# Editing a nanobody against a cupin domain protein

The starting design is a nanobody (VHH) modelled against a cupin domain-containing protein from the Terrabacteria group, possibly a single domain of it. Its CDR2 and nearby framework rest on a largely nonpolar patch, while CDR3 lies along a more polar stretch beside it.

Target sequence: MSTYPSFQRINLKDLYQRITDDYQNFIVNEVDESCMHLAVMTGTYPWHRHPDADELFLVLEGELIIEFKEHEAVTLHPYEIFTIPAGIIHRTRTTQRSVNLCFEHTQATTEFV

Starting nanobody: QVQLQESGGGLVQAGGSLRLSCAASGSIRRLLAPGWYRQAPGKQREFVAISISESIDYAGSVKGRFTISRDNAKNTVYLQMNSLEPEDTAVYYCNVLLGLDEYWGQGTQVTVSA

Co-folded model of the target and the binder:
């Protein structure tokens, strides 16, 4: 469910500055059939895939390591992006607090492996 | 380091129930993404259930029959398995993620007889 309605200015830093958990992920806004998630994480999110949706990451703070089963890992720094095509098994990791945005179809599904 | 202690496996007739437990001990502050996986003979290990933050997810083949739960005070994760079928026969593994580290239990055998 979208957290905020359209036609409102949203300051992302105000949203994530208050998060102290090791992992939080929520939809901030939707655009057409896609949504933007804001995620704050430290640690590892488990291996999974999205069989029916591409997924784009954009890092705002810290670093995000994206690991794959059959591809070289990718490390994203602030203001770097990477799109994972539908069906590609991956996991994300970081040792320090990472803040990132994730864009994907609103009906995207997750299959853990 | 972290040690995982699994328990609760065994032999049960189809339609029966078992409750698996996985107690984590050692240098642990909090279980981040505890989960259960299983491996039948001759098959690849497959996902069963996971608990991440406020979210719980299950493999389609076990939805409605299995329930994952956790007791954060005891650093223990559970898998309640109801309406067991012979196809659920497998070694069940506990998996936990702590920072960059991934830990697996040694597994507990679940055998469901017709």
């Amino acid at each position: 469910m979208s957290t905020y309605p359209s036609f409102q200015r949203i300051n992302l830093k105000d949203l994530y500055q208050r998060i102290t958990d090791d992992y939080q992920n929520f939809i901030v806004n939707e655009v057409d059939e896609s949504c933007m998630h804001l995620a704050v994480m430290t640690g590892t999110y488990p291996w999974h895939r999205h069989p029916d949706a591409d997924e784009l990451f954009l890092v705002l703070e810290g670093e995000l390591i994206i690991e794959f089963k059959e591809h070289e890992a990718v490390t994203l720094h602030p203001y770097e992006i990477f799109t994972i095509p539908a069906g590609i098994i991956h996991r994300t990791r970081t040792t320090q607090r990472s803040v990132n945005l994730c864009f994907e179809h609103t009906q995207a599904t997750t299959e853990f492996v | 380091q972290v040690q995982l202690q699994e328990s609760g496996g065994g032999l049960v007739q189809a339609g029966g129930s078992l409750r698996l437990s996985c107690a984590a001990s050692g240098s642990i502050r909090r279980l981040l993404a505890p989960g259960w996986y299983r491996q039948a003979p001759g098959k690849q290990r497959e996902f069963v259930a996971i608990s991440i933050s406020e979210s719980i997810d299950y493999a389609g083949s076990v939805k409605g029959r299995f329930t994952i739960s956790r007791d954060n005070a005891k650093n223990t994760v559970y898998l309640q398995m109801n309406s067991l079928e012979p196809e659920d026969t497998a070694v069940y593994y506990c998996n936990v993620l702590l920072g960059l580290d991934e830990y697996w239990g040694q597994g507990t055998q679940v055998t469901v007889s017709a």

Numbering runs sequentially along each chain and follows no antibody scheme. Residues belong to the binder unless marked as the target's.

Framework F47 lies against target F112 and V113. In CDR2, I50 meets target P46 and F112, I52 sits among target Y23, Y45, P46 and F112, and D57 rests on target F112. In CDR3, L97 covers target T44 and P46, G99 hydrogen-bonds to target T44, L100 leans on target R93 and T95, and E102 forms a salt bridge with target R91.

All structures and binding outcomes here come from computation, and none has been measured.

## 1. L97→I + E102→W

What happens when a CDR3 leucine becomes its isomer and a glutamate becomes tryptophan?

Result: The mutant ranks far worse than the start. L97 had covered target T44 and P46, and E102 had paired with target R91, but no reliable placement emerges for their replacements. Tryptophan cannot form that salt bridge, though the cost cannot be assigned to either edit alone.

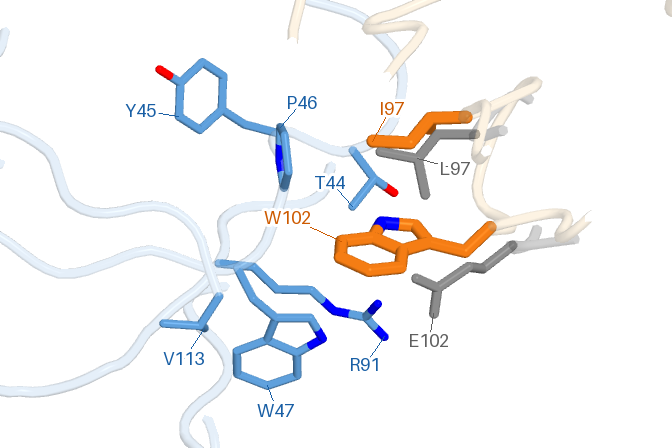
L97→I + E102→W near target T44, P46 and R91, with old side chains gray, new ones orange and target residues blue. In every panel, a dashed line is a polar contact in that particular model; a bond that most other predictions lack is treated as absent in the text.

## 2. G99→H + L100→T

How do two polar side chains fare in the middle of CDR3?

Result: The predicted effect is negative. G99 had bonded backbone to backbone with target T44, while L100 lay on target R93 and T95. The mutant's position is uncertain, so crowding by histidine and loss of nonpolar surface with threonine are only possibilities.

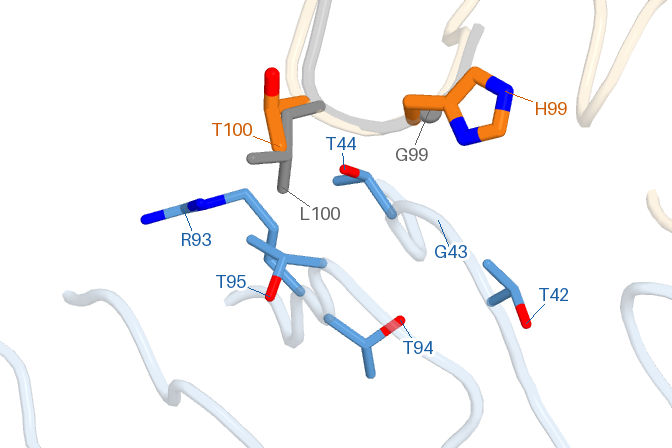
G99→H + L100→T beside target T44, R93 and T95.

## 3. L32→E + I52→V + G99→M

What follows from one edit in each CDR?

Result: This combination is computed to be strongly unfavorable. It puts a charge where L32 grazed target D22, Y23, T42 and T44, shortens I52 amid the target's aromatic rings, and adds a side chain where G99 met target T44. No dependable complex is predicted, and the edits' effects cannot be separated.

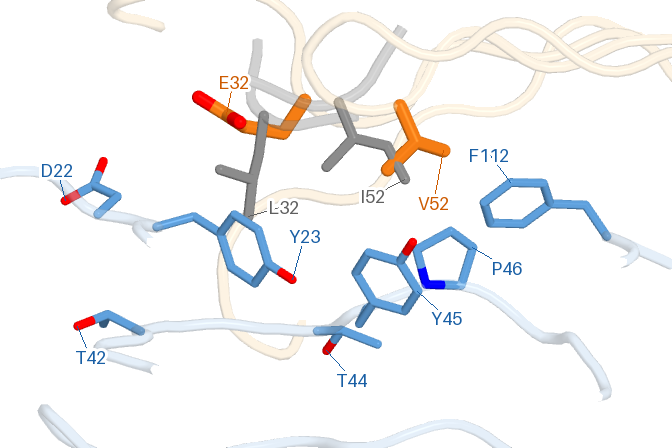
L32→E + I52→V with target D22, Y23, Y45, P46 and F112.

## 4. L100→V

Does side-chain size matter at position 100?

Result: The mutant is predicted to bind worse, so the start remains the working design. Leucine had reached target R93 and T95. Valine is shorter and branches nearer the backbone, which may suit this version of the interface less well, but its contacts cannot be assigned with confidence.

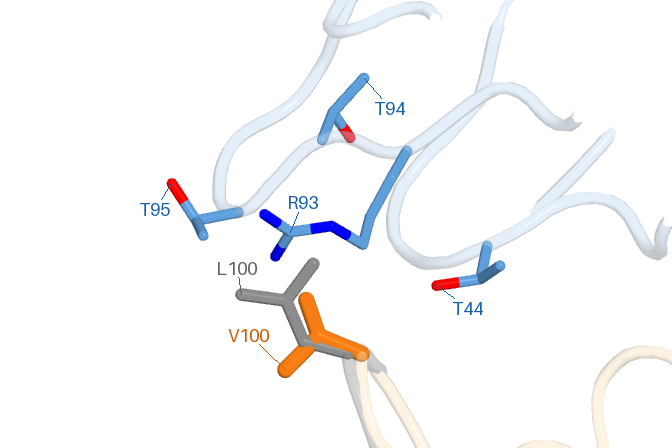
L100→V next to target T44, R93 and T95.

## 5. L97→I

What does isoleucine at position 97 do on its own?

Result: It ranks better and enters the working design. Like leucine, it covers target T44 and P46, and L100 now also touches target G43. Moving the branch toward the backbone may settle CDR3 against the target. The result also points to E102→W, alone or in combination, as the liability in mutant 1.

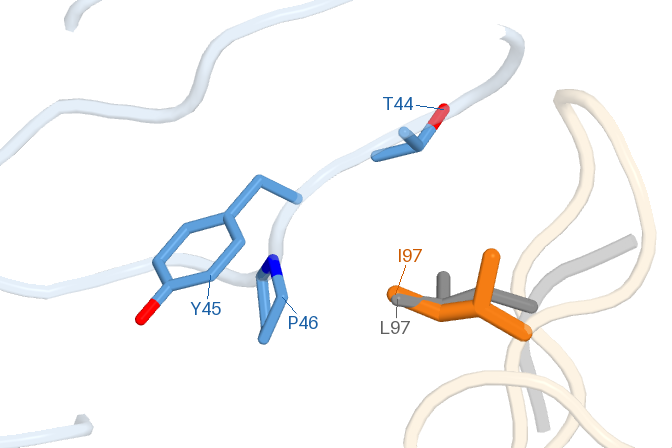
L97→I against target T44, Y45 and P46.

## 6. I52→L + S53→N + I97→L

What if two CDR2 edits accompany a return to leucine at 97?

Result: The predicted effect is strongly negative. I52 had nestled among target Y23, Y45, P46 and F112, S53 had brushed target Y23, and I97 had covered target T44 and P46. The new arrangement is unresolved. Undoing the previous gain probably contributes, and the CDR2 edits may add to it.

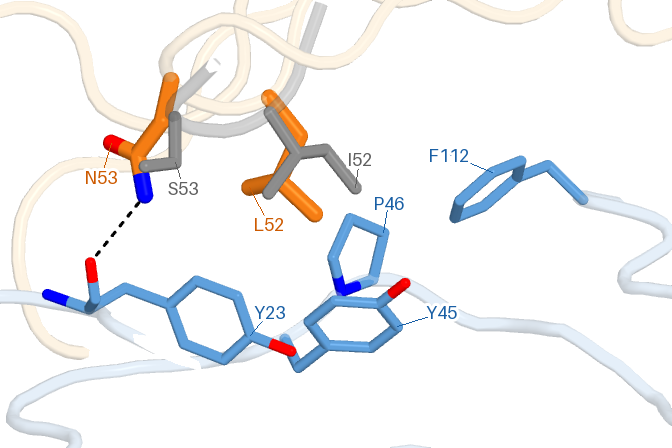
I52→L + S53→N near target Y23, Y45, P46 and F112.

## 7. D57→Y

How does an aromatic ring compare with a carboxylate at position 57?

Result: The edit is computed to be favorable and is carried forward. Both residues lie against target F112. Tyrosine is plausibly the better partner because it offers a broad ring surface, whereas aspartate holds a charge against a phenyl group that cannot compensate for displaced water.

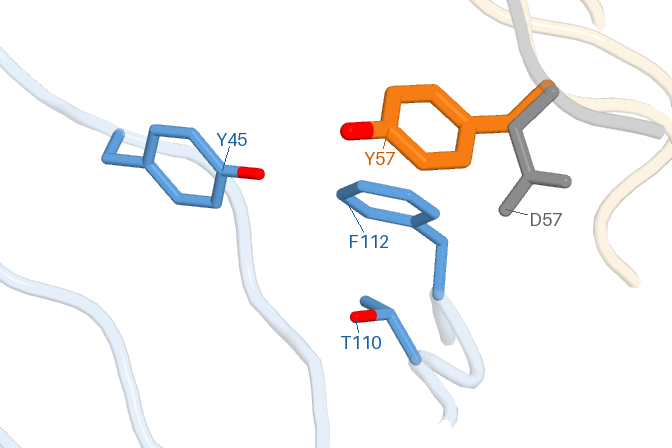
D57→Y beside target Y45, T110 and F112.

## 8. E54→N

Does removing the charge at CDR2 position 54 matter?

Result: The ranking is essentially unchanged, and the working design keeps E54. Neither glutamate nor asparagine holds a lasting contact with the target, which probably explains the indifference.

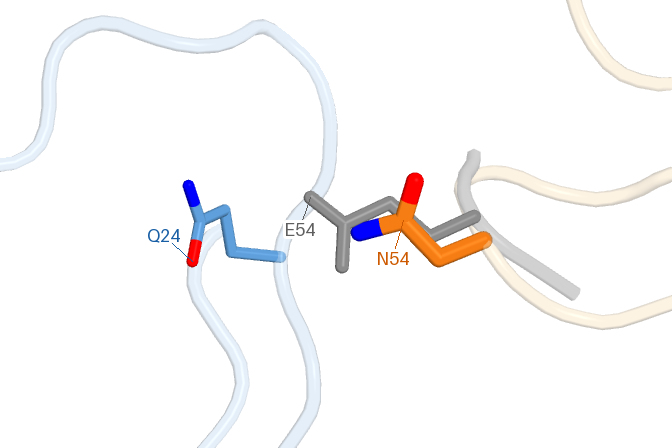
E54→N with target Q24.

## 9. E54→K + I97→V + G99→L

What comes of reversing that charge while shrinking residue 97 and enlarging residue 99?

Result: The mutant ranks far worse. K54, like E54, stays clear of the target. V97 keeps target T44 but loses target P46. L99 reaches target T95 and still hydrogen-bonds to target T44, but the backbone-to-backbone pairing is gone. L100 also loses target G43 and its own bond to target T44. Together, the CDR3 edits appear to dislodge the loop.

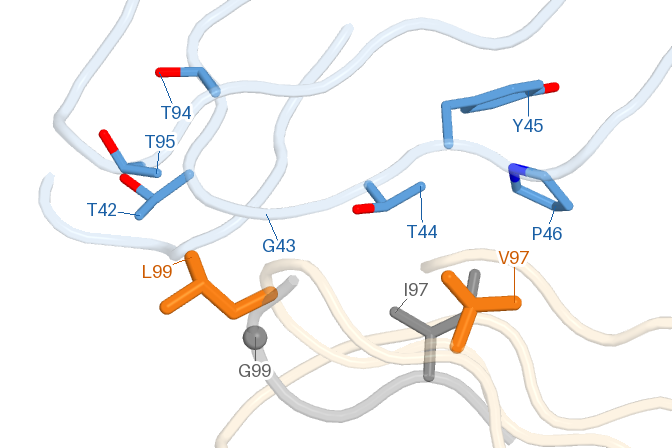
I97→V + G99→L along target G43, T44, P46 and T95.

## 10. L32→R

What does a long, positive side chain do at CDR1 position 32?

Result: The predicted effect is neutral, and L32 stays. In the working design this leucine has no persistent partner, whereas arginine rests on target Y23 and hydrogen-bonds to the backbone of target D22 and T42. Those bonds may only repay the cost of immobilizing arginine and stripping away its water.

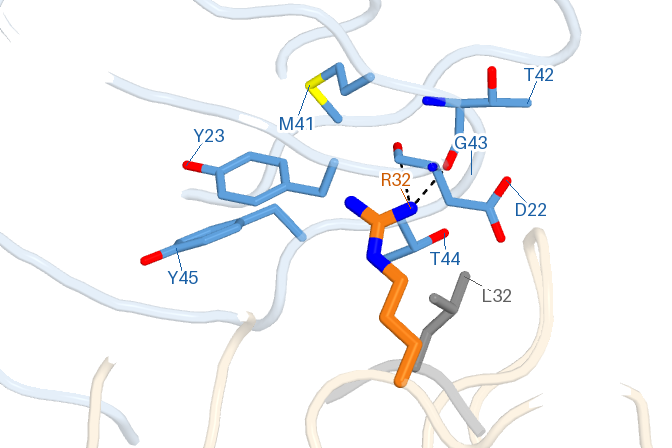
L32→R near target D22, Y23 and T42.

## 11. I52→L + L100→T

How does leucine at 52 combine with threonine at 100?

Result: The pair is predicted to bind much worse. I52 had touched target Y45, P46 and F112, and L100 had spanned target G43, R93 and T95, with backbone hydrogen bonds to target T44 and R93. The mutant has no trustworthy docked position, perhaps because both contact regions are disturbed at once.

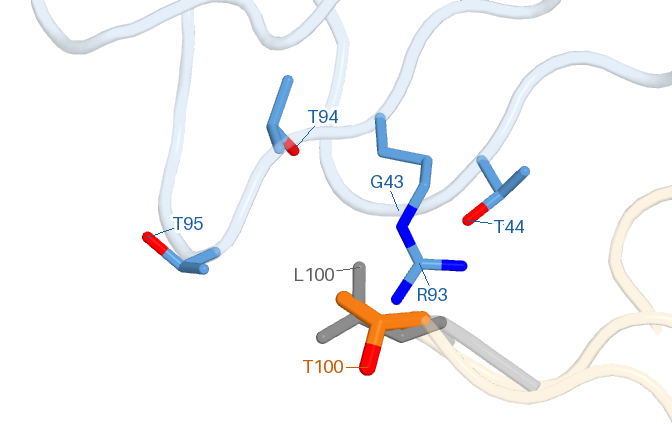
L100→T beside target G43, T44, R93 and T95.

## 12. I52→L + I97→L + G99→V

What happens when two isoleucines become leucines and glycine 99 becomes valine?

Result: The set is computed to be highly unfavorable. Both isoleucines had pressed on target P46, and G99 had paired with the backbone of target T44. Where the replacements sit is unclear. All are nonpolar, which suggests that shape matters here beyond hydrophobicity.

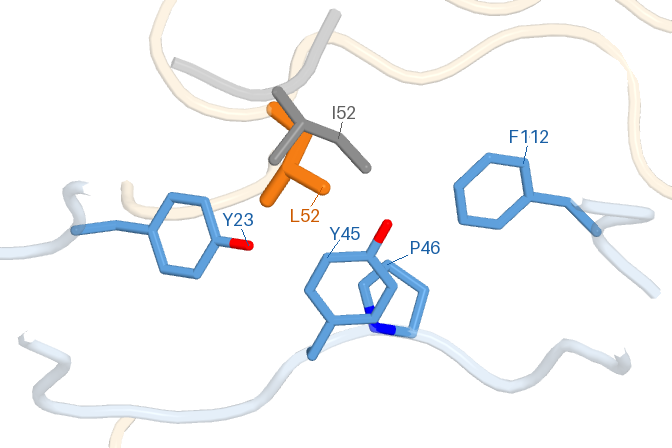
I52→L among target Y23, Y45, P46 and F112.

## 13. I28→D + S53→G

What is the effect of an aspartate in CDR1 and a glycine in CDR2?

Result: The mutant ranks better and becomes the working design. Residue 28 has no stable target contact before or after, and G53 only skims target Y23, on which serine had rested. The contacts do not explain the gain. A change in loop conformation is possible, but neither edit can take the credit alone.

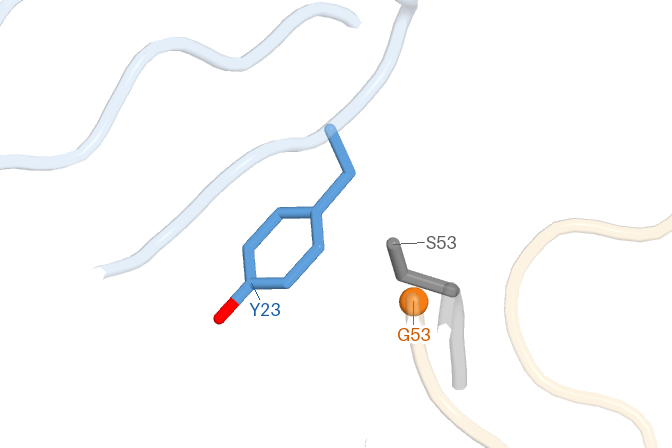
S53→G next to target Y23.

## 14. I52→L + L100→V + E102→M

How do two aliphatic swaps fare alongside methionine at 102?

Result: Their predicted effect is large and negative. I52 had sat among the target's aromatic rings, L100 had covered target G43, R93 and T95, and E102 had only grazed target W47 and R91. No convincing complex emerges. I52→L again accompanies a steep fall, though never by itself.

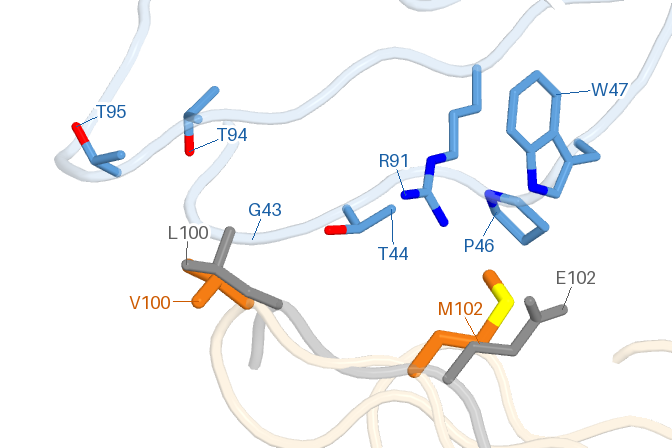
L100→V + E102→M near target G43, W47, R91 and T95.

## 15. L32→Y + G53→L + I97→F

What does a larger side chain in each CDR bring?

Result: The mutant ranks far worse. Y32 keeps the contacts that leucine now makes with target Y23 and T44, adding a hydrogen bond to the latter's backbone. L53 spreads over target Y23, Q24 and N25, and F97 stays on target T44 and P46. Elsewhere, F47 gains target V113 and L100 gains target T42.

However, I52 leaves target P46, and the bonds from Y37 to the target V113 backbone and from G99 to the target T44 backbone disappear. The added bulk seems to shift the binder, trading important contacts for less useful ones.

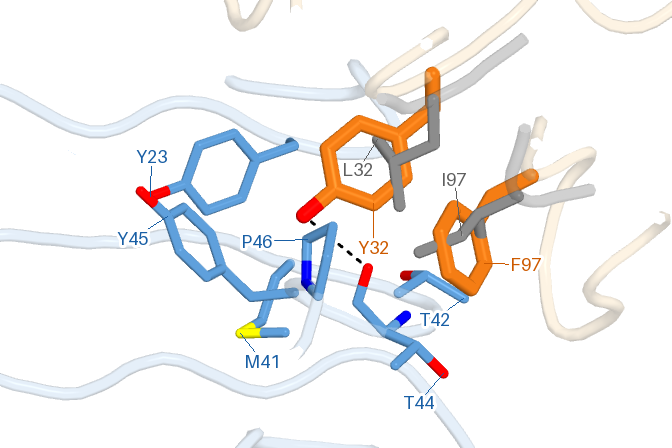
L32→Y + I97→F against target Y23, T44 and P46.

## 16. I97→L

What happens when position 97 alone returns to leucine?

Result: The reversal is computed to be strongly unfavorable. Both isomers touch target T44 and P46, so the contact partners do not account for the difference. Taken with mutant 5, this suggests that isoleucine's particular shape suits this surface or better supports CDR3.

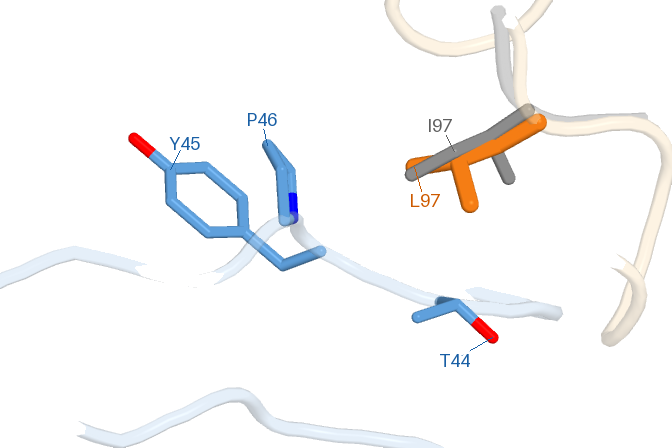
I97→L over target T44, Y45 and P46.

## 17. L32→S + L100→A + D101→Q

What follows from trimming two leucines and neutralizing an aspartate?

Result: The mutant is predicted to bind worse. S32 loses target Y23 and merely brushes target T44. A100 retains its backbone bond to target T44 but gives up target G43, R93 and T95, while Q101 loses aspartate's faint contact with target T44. E102 regains its salt bridge to target R91, yet G99 loses its backbone pairing. Reduced nonpolar cover and a looser CDR3 are plausible causes.

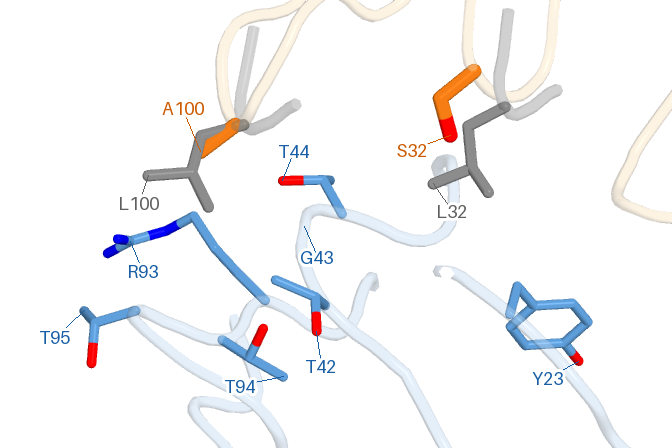
L32→S + L100→A with target Y23, G43, T44, R93 and T95.

## 18. L31→F + P34→A + I52→V

How do two CDR1 edits combine with valine at 52?

Result: The predicted effect is positive, and all three edits join the working design. Residues 31 and 34 make no sustained target contact in either form. V52 retains target Y23, Y45, P46 and F112, and L32 gains target G43. Valine preserves isoleucine's branching next to the backbone, and the CDR1 edits may reposition L32, but their separate contributions are unknown.

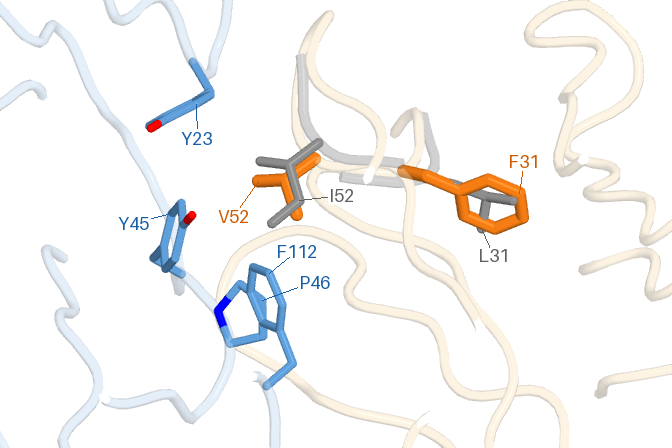
L31→F + I52→V with target Y23, Y45, P46 and F112.

## 19. L100→V

How does valine at 100 fare in the present working design?

Result: It ranks about the same, and L100 is retained. Both residues touch target G43 and T95 and make a backbone hydrogen bond to target T44, with valine adding one to target R93. The same edit was unfavorable in mutant 4. Leucine no longer leans on target R93 here, so shortening it may cost less.

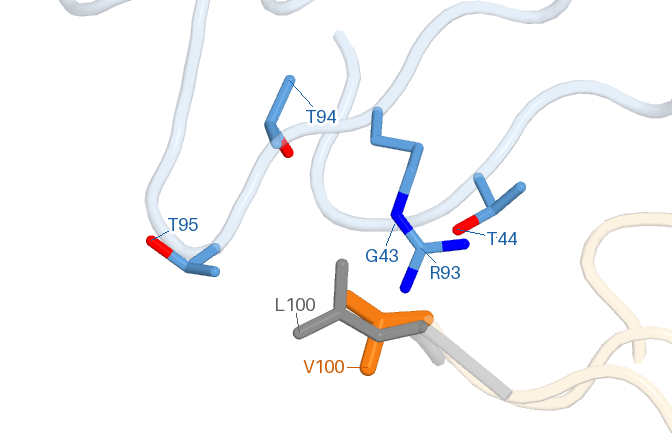
L100→V beside target G43, T44, R93 and T95.

## The final design

The best design is mutant 18, which ranks far better than the start and has a confidently predicted interface. It carries I28→D + L31→F + P34→A + I52→V + S53→G + D57→Y + L97→I.

Final sequence: QVQLQESGGGLVQAGGSLRLSCAASGSDRRFLAAGWYRQAPGKQREFVAISVGESIYYAGSVKGRFTISRDNAKNTVYLQMNSLEPEDTAVYYCNVILGLDEYWGQGTQVTVSA

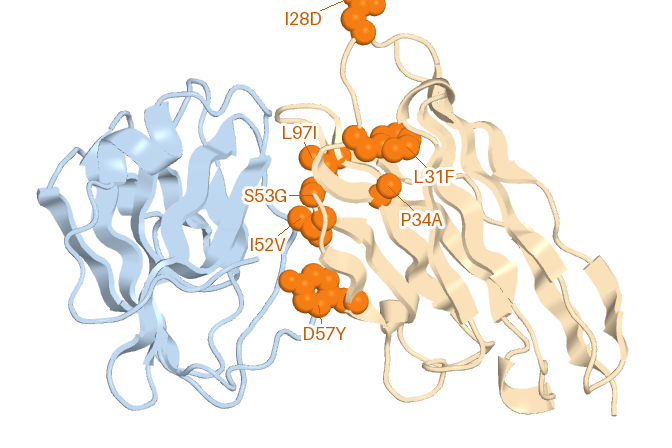
The whole final complex, with the target pale blue, the binder pale orange and side chains that differ from the start as orange spheres.

## What this target wants from a binder

The predictions favor closely fitted nonpolar side chains around target Y23, Y45, P46 and F112. A33, F47, I50 and V52 cover this patch, while Y37 bonds to the backbone of target V113. At position 57, tyrosine is preferred to aspartate and lies on target T110 and F112. Position 52 accommodates isoleucine or valine. Every mutant with leucine there ranks far worse, although each carries other edits.

Along target G43, T44 and P46, the predictions favor isoleucine at 97, clearly so over leucine. They also support keeping glycine at 99, paired with the backbone of target T44, since all its replacements occur in unfavorable combinations. L32 and L100 supply nonpolar cover on this stretch. Valine can serve at 100 in the final setting, whereas threonine and alanine appear only in mutants that rank worse.

The predictions argue against adding bulk in all three CDRs at once, trimming both of those leucines, or placing tryptophan at 102. Extra hydrogen bonds, as with arginine at 32, need not improve predicted binding. The favored designs match the target's nonpolar shape while keeping CDR3 bonded to the backbone of target T44.